# Side-chain swaps in an antibody Fv against CheW

The target is the purine-binding chemotaxis protein CheW from Caldicoprobacter: MKLPKSSELKQYIVFEIDEEIYAVDVLFVESIERMAQITRVPHSPYEVLGVINLRGDVIPVMSARRVLGYEEIPLTDATRVAIVRHNEYRIGMIVDRVTEILNVPNDKVQWGVEALDGKRKGVISGLINLGDKPVMVMDIPRTLELLLN

The starting Fv, numbered sequentially along each chain: VH: DVQLQESGPSLVKPSQTLSLTCSVTGDSITSGYWSWIRKFPGNRLEYMGYVSKTGRTQYNPSLKSRISITRDTSKNQYYLDLNSVTTEDTATYYCANLPRDYWGQGTLVTVSA VL: DIVLTQSPATLSVTPGNSVSLSCRASQSILIALHWYQQKSHESPRLLIKAASERMSGIPSRFSGSGSGTDFTLSINSVETEDFGMYFCQQAYLAPATFGGGTKLEIK

Here is the predicted structure of the unmutated complex.
């Protein structure tokens, strides 16, 4: 039996989608941006709204609400775009708001969580227990794989 | 099976507060977004604001200093308060859950001295 | 706020003919546009969601198209029950806003 090391911390960016709390490993996040004007691209996957111009780079942008199976609501001043990277992909993820960065001990993360409803089953890989408000960990690599295949 | 019903006064004097109740049956107001919308004489529609499933509010900025939307989850009701009304607030007021397309029948409120 | 301009303000049509109603947004709203019908003394009814998605129970003679700033509601072979007001609504950016409406009336 190996005891978890309490000094080992992993960083997460925490955000809201439909007033529920989600986290992404900070290593997948390049930056957090304000909303930019979206240019629609025909024939893209449902979850991809179009492209944005980020400092001269053309970057596709997806709706986290669509990825997680929520209904869309109008964007607000709190709306943010998390620029996520994995392998050759660089894509914006629109979220309702960004709340904080957490440093989480390894023993506070439960991996392999599949007991969620069907709409989130393929894109959630873990749960962070923060007292009475659990935080769902999005699997960015898997989410990008599901959208592109 | 989801039904919304507006209730409140049909006549309000200028400078008073217009207060309306929306009673909801067939669903919990902790589910979805619950709105107030009004239709002026001349058929112009205005989205006034909503209360969310967790109780957060979003108001039309044109009304933000005068509007309050609240709820009572134990009664499954939500409310509109519009302060300092003028005759220009005369309208038919609807409660609604959008885009799920549930509407009350509407209630005409006249603001007159 | 995003302004939606509907044209024409009034559209007179003989039943059996087809019509198109226009809604133009002051900035791109992608496909986040809804079409409502409101008959006299009734609440609005959602016809088309997200520019082109016809709601359950809405006759197939209604269709929506467009994206970005220009949107169209088409009614093939107008029937007598179709007369009334038609509103577009954007749901892209808060606050949600409505167009000024098109009155569809008998010629």
């Amino acid at each position: 039996m190996k005891l978890p090391k309490s000094s080992e911390l992993k960083q997460y960016i925490v955000f809201e989608i439909d007033e529920e709390i989600y986290a992404v490993d900070v290593l997948f996040v390049e930056s957090i941006e304000r909303m930019a004007q979206i240019t629609r691209v025909p024939h893209s996957p449902y979850e991809v709204l179009g492209v944005i111009n980020l400092r001269g780079d053309v970057i596709p942008v997806m709706s986290a609400r669509r990825v997680l199976g929520y209904e869309e609501i109008p964007l607000t001043d709190a709306t943010r775009v998390a620029i996520v990277r994995h392998n050759e992909y660089r894509i914006g993820m629109i979220v309702d708001r960004v709340t904080e960065i957490l440093n989480v001990p390894n023993d506070k993360v439960q991996w392999g969580v599949e007991a969620l409803d069907g709409k989130r089953k393929g894109v959630i890989s873990g749960l962070i227990n923060l007292g009475d408000k659990p935080v769902m960990v999005m699997d960015i690599p898997r989410t990008l794989e599901l959208l592109l295949n | 099976d989801v039904q919304l019903q507006e209730s409140g006064p049909s006549l309000v004097k200028p400078s008073q507060t217009l207060s309306l109740t929306c009673s909801v049956t067939g669903d919990s107001i902790t589910s979805g977004y619950w709105s107030w919308i009004r239709k002026f004489p001349g058929n112009r529609l205005e989205y006034m604001g909503y209360v969310s499933k967790t109780g957060r509010t979003q108001y039309n900025p044109s009304l933000k200093s005068r509007i309050s939307i609240t709820r009572d989850t134990s009664k499954n009701q939500y409310y509109l308060d519009l302060n300092s009304v003028t005759t220009e607030d005369t309208a038919t007021y609807y409660c609604a859950n959008l885009p799920r397309d549930y509407w009350g029948q509407g209630t005409l409120v006249t603001v007159s001295a | 706020d995003i302004v939606l301009t509907q044209s024409p303000a009034t559209l007179s049509v003989t039943p059996g003919n087809s019509v198109s109603l226009s809604c133009r947004a002051s900035q791109s709203i992608l496909i986040a546009l809804h079409w409502y019908q409101q008959k006299s003394h009734e609440s609005p009814r959602l016809l088309i969601k997200a520019a082109s998605e016809r709601m359950s129970g809405i006759p197939s003679r209604f269709s929506g198209s467009g994206s970005g700033t220009d949107f169209t509601l088409s009614i093939n072979s107008v029937e007598t029950e179709d007369f009334g007001m038609y509103f577009c609504q954007q749901a892209y950016l808060a606050p949600a806003t409505f167009g000024g409406g098109t009155k569809l009336e008998i010629k």

All structures and binding changes here are computed predictions, not measurements.

## VH lysine 53 to tyrosine, arginine 56 to serine

With VH lysine 53 to tyrosine and arginine 56 to serine, the predicted result is a large loss of binding. In the parent sequence, these CDR-H2 residues form salt bridges, Lys53 to target Asp18 and Arg56 to target Glu16 and Glu19. The candidate cannot be placed reliably, plausibly because it loses two positive charges facing an acidic patch.

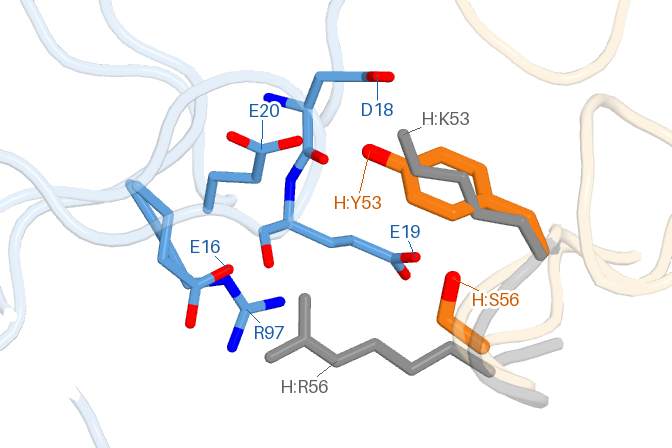
VH Tyr53 and Ser56 overlaid on the parent pose near target Glu16, Asp18 and Glu19, with old side chains gray, new ones orange and target residues blue. The close-ups each come from a single predicted structure, whose polar contacts are dashed; the text goes by what most predictions agree on, which may be fewer bonds.

## VH lysine 53 to tyrosine, VL leucine 93 to valine

Pairing VH lysine 53 to tyrosine with VL leucine 93 to valine, modelled binding deteriorates sharply. No dependable complex emerges. I suspect the missing bridge to target Asp18, but shortening Leu93, which lies against target Leu75 from CDR-L3, could also contribute.

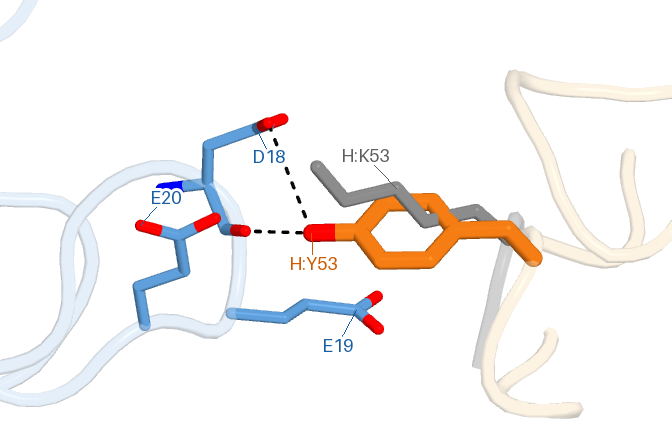
VH lysine 53 to tyrosine, beside target Asp18, Glu19 and Glu20.

## VL leucine 30 to tryptophan, leucine 93 to isoleucine

Swapping VL leucine 30 to tryptophan and leucine 93 to isoleucine appears inconsequential for predicted binding. In CDR-L1, Trp30 keeps leucine's contact with target Ile38, adds Arg40 and Leu49, and hydrogen-bonds to the Leu49 backbone. VL Ile93, however, only grazes target Pro74 and Leu75. The effects may cancel, and neither swap is kept.

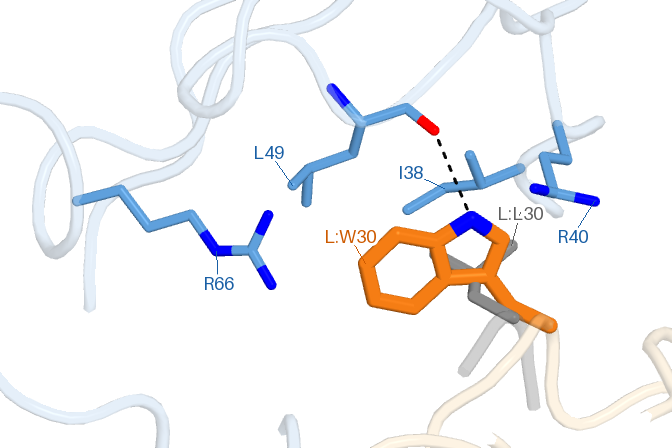
VL leucine 30 to tryptophan, beside target Ile38, Arg40 and Leu49.

## VL leucine 93 to tyrosine

For VL leucine 93 to tyrosine, the computed result is a gain over the parent sequence. Tyrosine preserves the packing against target Leu75, extends it to Thr76, and hydrogen-bonds to Asp77 and the Thr76 backbone. A ring with a polar tip seems to suit this partly greasy, partly polar loop. The swap carries forward.

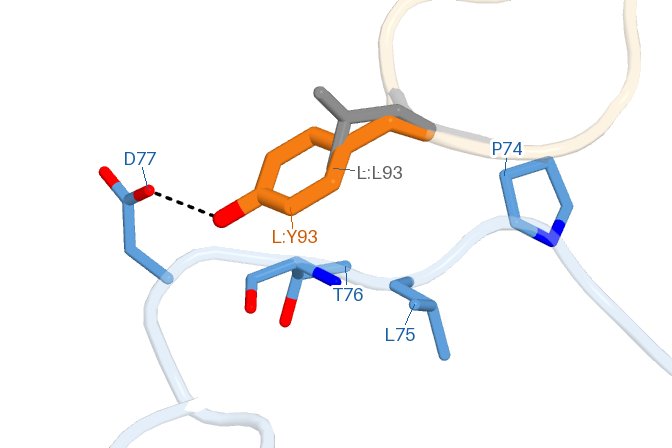
VL leucine 93 to tyrosine, beside target Leu75, Thr76 and Asp77.

## VH tyrosine 33 to valine, arginine 56 to aspartate

With VH tyrosine 33 to valine and arginine 56 to aspartate, binding is expected to deteriorate severely. Tyr33 in CDR-H1 normally hydrogen-bonds to target Asp18 and Arg65 and rests on Ile73. Valine lacks that reach and hydroxyl, while VH Asp56 would presumably repel target Glu16 and Glu19, though no trustworthy structure confirms this.

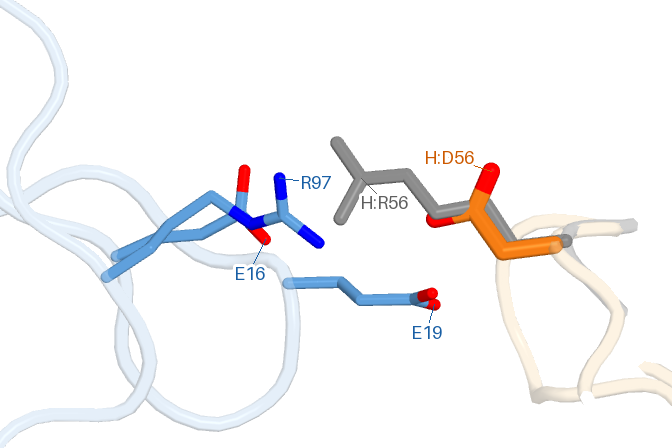
VH arginine 56 to aspartate, overlaid on the parent pose near target Glu16, Glu19 and Arg97.

## VH lysine 53 to isoleucine

VH lysine 53 to isoleucine appears highly detrimental to predicted binding. In the current parent sequence, the lysine bridges target Asp18 and Glu20 and hydrogen-bonds to the Asp18 backbone. This swap alone leaves the docking uncertain, suggesting that hydrocarbon cannot replace the charged amine.

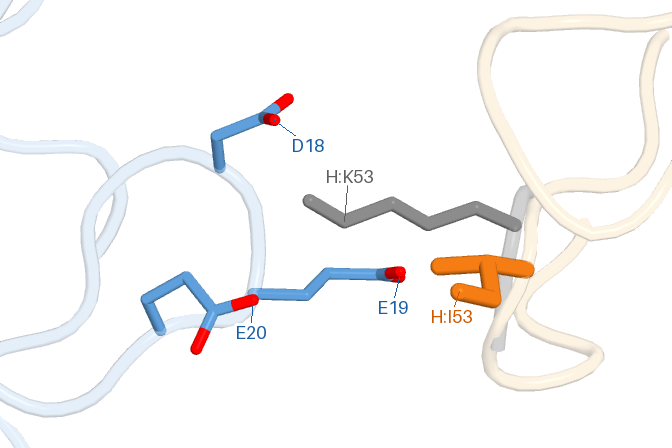
VH lysine 53 to isoleucine, overlaid on the parent pose near target Asp18 and Glu20.

## VL isoleucine 31 to valine, tyrosine 92 to proline

For VL isoleucine 31 to valine with tyrosine 92 to proline, the prediction is a large loss. Ile31 ordinarily leans on target Arg40, while VL Tyr92 packs against target Leu75 and shares a main-chain hydrogen bond with it. Proline could distort that pairing, but the candidate has no reliable pose, and the swaps cannot be separated.

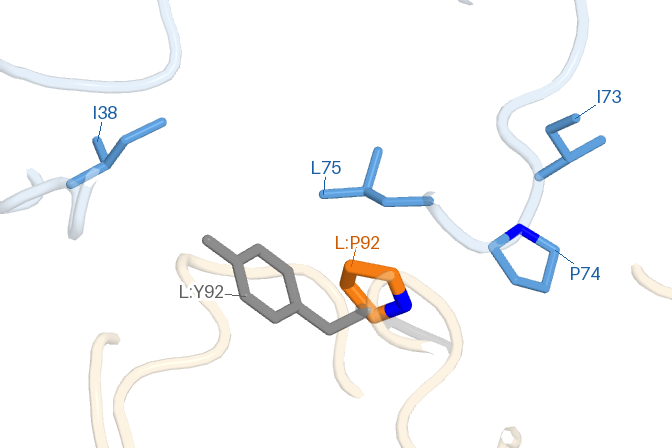
VL tyrosine 92 to proline, beside target Pro74 and Leu75.

## VH threonine 54 to glycine, arginine 56 to tyrosine

With VH threonine 54 to glycine and arginine 56 to tyrosine, modelled binding falls steeply. Both original residues hold target Glu19, threonine through hydrogen bonds and packing, arginine through a salt bridge. The new arrangement is unresolved, but losing both hydroxyl and charge probably releases that carboxylate.

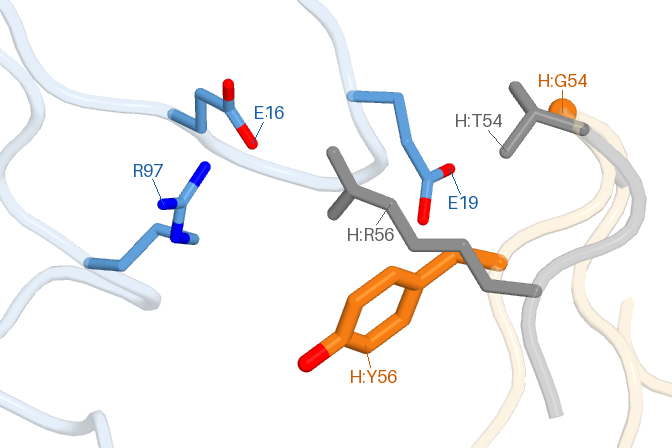
The swaps to VH Gly54 and Tyr56, beside target Glu16, Glu19 and Arg97.

## VL alanine 32 to tyrosine, alanine 96 to valine

Swapping VL alanine 32 to tyrosine and alanine 96 to valine appears beneficial to predicted binding. Neither alanine makes a lasting contact with CheW. Tyr32 now hydrogen-bonds to target Arg66 and Glu72 and lies against the latter, while VL Val96 just brushes target Pro74. The contacts point toward the tyrosine, although this pair cannot establish that. Both carry forward.

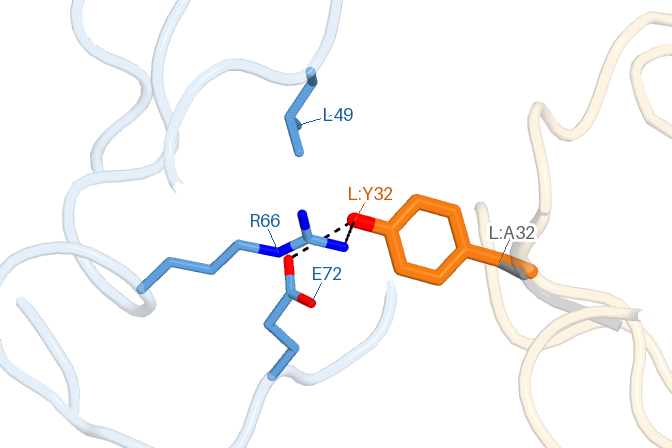
VL alanine 32 to tyrosine, beside target Arg66 and Glu72.

## VH proline 99 to valine, VL alanine 91 to serine

For VH proline 99 to valine with VL alanine 91 to serine, the computed result is a gain. In CDR-H3, valine settles against target Glu71, which proline hardly reaches. VL Ser91, like alanine, only skims target Ile73 and Pro74. Closer packing could explain the gain, but neither swap is tested alone. Both join the parent sequence.

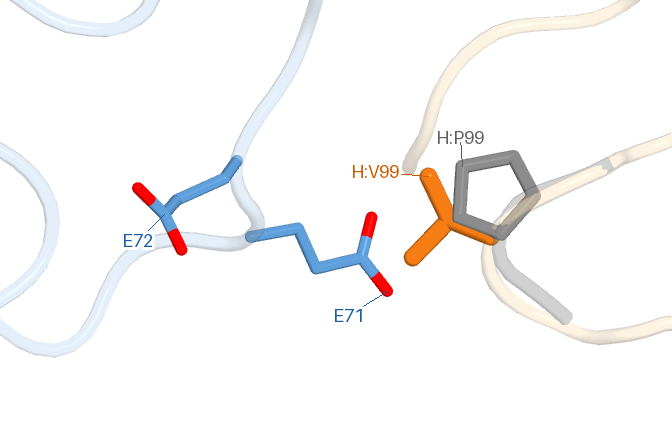
VH proline 99 to valine, beside target Glu71 and Glu72.

## VL serine 91 to tyrosine, tyrosine 92 to threonine

With VL serine 91 to tyrosine and tyrosine 92 to threonine, binding is predicted to weaken greatly. Tyr91 gains packing against target Ile73 and Pro74, while VL Thr92 keeps only the main-chain bond to target Leu75. Nearby, VL Tyr32 loses its packing against target Glu72, and VL Tyr93 lets go of target Thr76. Moving the bulk seems to unsettle the neighbours.

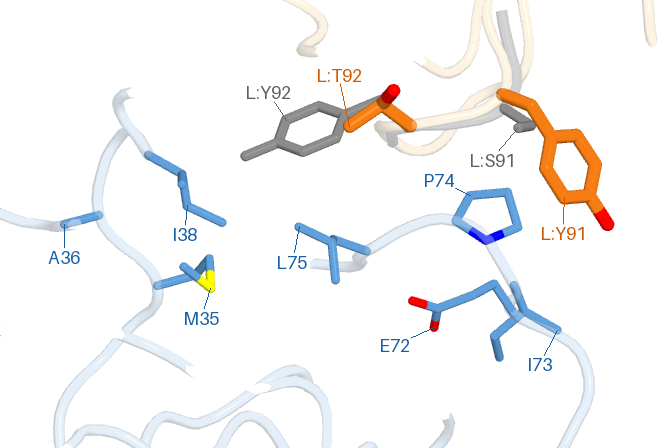
The swaps to VL Tyr91 and Thr92, beside target Ile73, Pro74 and Leu75.

## VH tyrosine 33 to serine, lysine 53 to proline

Swapping VH tyrosine 33 to serine and lysine 53 to proline appears very damaging to modelled binding. Their contacts with target Asp18, Glu20, Arg65 and Ile73 vanish, leaving only serine's glancing approach to Glu71. VH Ser52 and Thr54 also lose hydrogen bonds to target Glu19, so the disruption apparently spreads along CDR-H2.

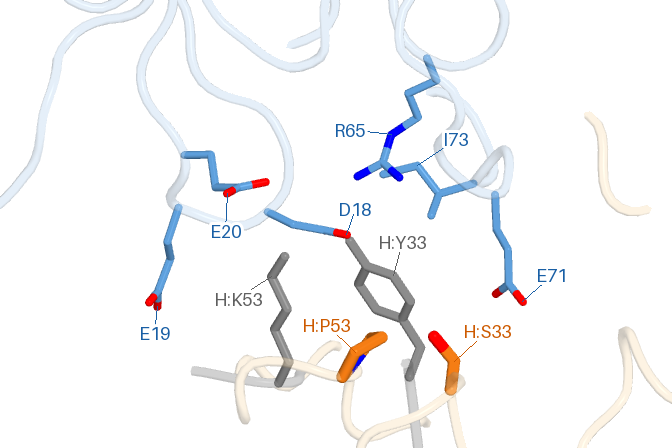
The swaps to VH Ser33 and Pro53, beside target Asp18, Glu20 and Arg65.

## VL tyrosine 93 to leucine, valine 96 to alanine

Reverting VL tyrosine 93 to leucine and valine 96 to alanine gives predicted parity with the parent sequence. Leucine keeps target Leu75 but gives up Thr76 and Asp77, and alanine grazes Pro74 as valine does. The contacts do not explain why tyrosine's earlier advantage is not missed. The parent sequence keeps Tyr93 and Val96.

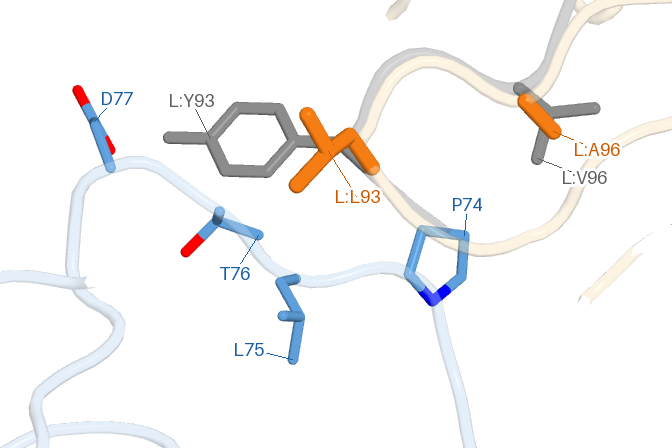
The reversions to VL Leu93 and Ala96, beside target Pro74 through Asp77.

## VL valine 96 to threonine

With VL valine 96 to threonine, binding is expected to persist essentially unchanged. These similarly shaped side chains scarcely reach target Pro74, so the added hydroxyl probably has little to engage. Valine stays.

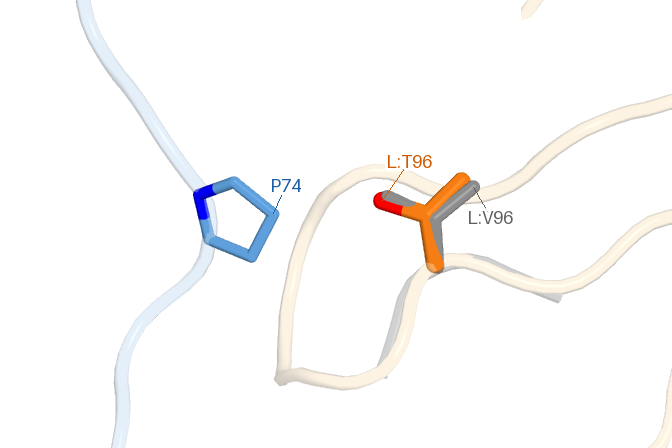
VL valine 96 to threonine, beside target Pro74.

## VL leucine 30 to asparagine, tyrosine 92 to phenylalanine

Swapping VL leucine 30 to asparagine and tyrosine 92 to phenylalanine appears detrimental to predicted binding. Asn30 trades packing against target Ile38 for a hydrogen bond to the Leu49 backbone. VL Phe92 retains both contacts with target Leu75, yet VL Tyr93 loses target Thr76 and its bond to the Asp77 backbone. Either swap could be responsible.

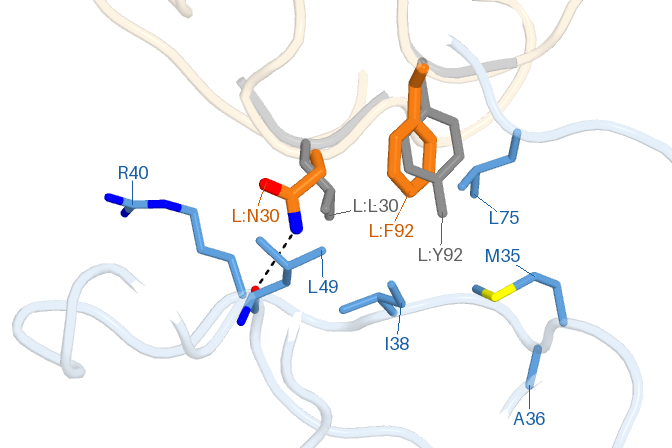
The swaps to VL Asn30 and Phe92, beside target Ile38, Leu49 and Leu75.

## The resulting Fv and what CheW wants

The best design combines VH proline 99 to valine with VL alanine 32 to tyrosine, alanine 91 to serine, leucine 93 to tyrosine and alanine 96 to valine. Its interface is confidently modelled, and it is predicted to bind far better than the starting Fv.

Its sequence: VH: DVQLQESGPSLVKPSQTLSLTCSVTGDSITSGYWSWIRKFPGNRLEYMGYVSKTGRTQYNPSLKSRISITRDTSKNQYYLDLNSVTTEDTATYYCANLVRDYWGQGTLVTVSA VL: DIVLTQSPATLSVTPGNSVSLSCRASQSILIYLHWYQQKSHESPRLLIKAASERMSGIPSRFSGSGSGTDFTLSINSVETEDFGMYFCQQSYYAPVTFGGGTKLEIK

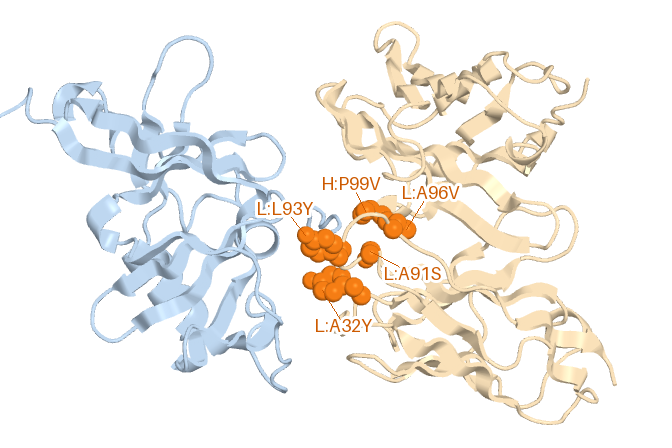
The final complex, with CheW pale blue, the Fv pale orange and the changed side chains as orange spheres.

On VH, the predictions favor positive charge and hydroxyls facing CheW's acidic stretch from Glu16 to Glu20. The clearest case is VH Lys53, supported by Arg56, Tyr33, Ser52 and Thr54. VH Val99 packs against target Glu71, which also forms a salt bridge with VH Arg100.

On VL, they favor hydrophobic residues at 30 and 31, tyrosines at 32 and 92, and main-chain pairing of 92 and 94 with target Leu75. VL Tyr93 helps in one background but seems dispensable in another, and VL 96 tolerates several small residues.

They argue against stripping charge from CDR-H2 and, on the evidence of paired swaps, against shrinking VH Tyr33, putting bulk at VL 91, or placing proline at VH 53 or VL 92.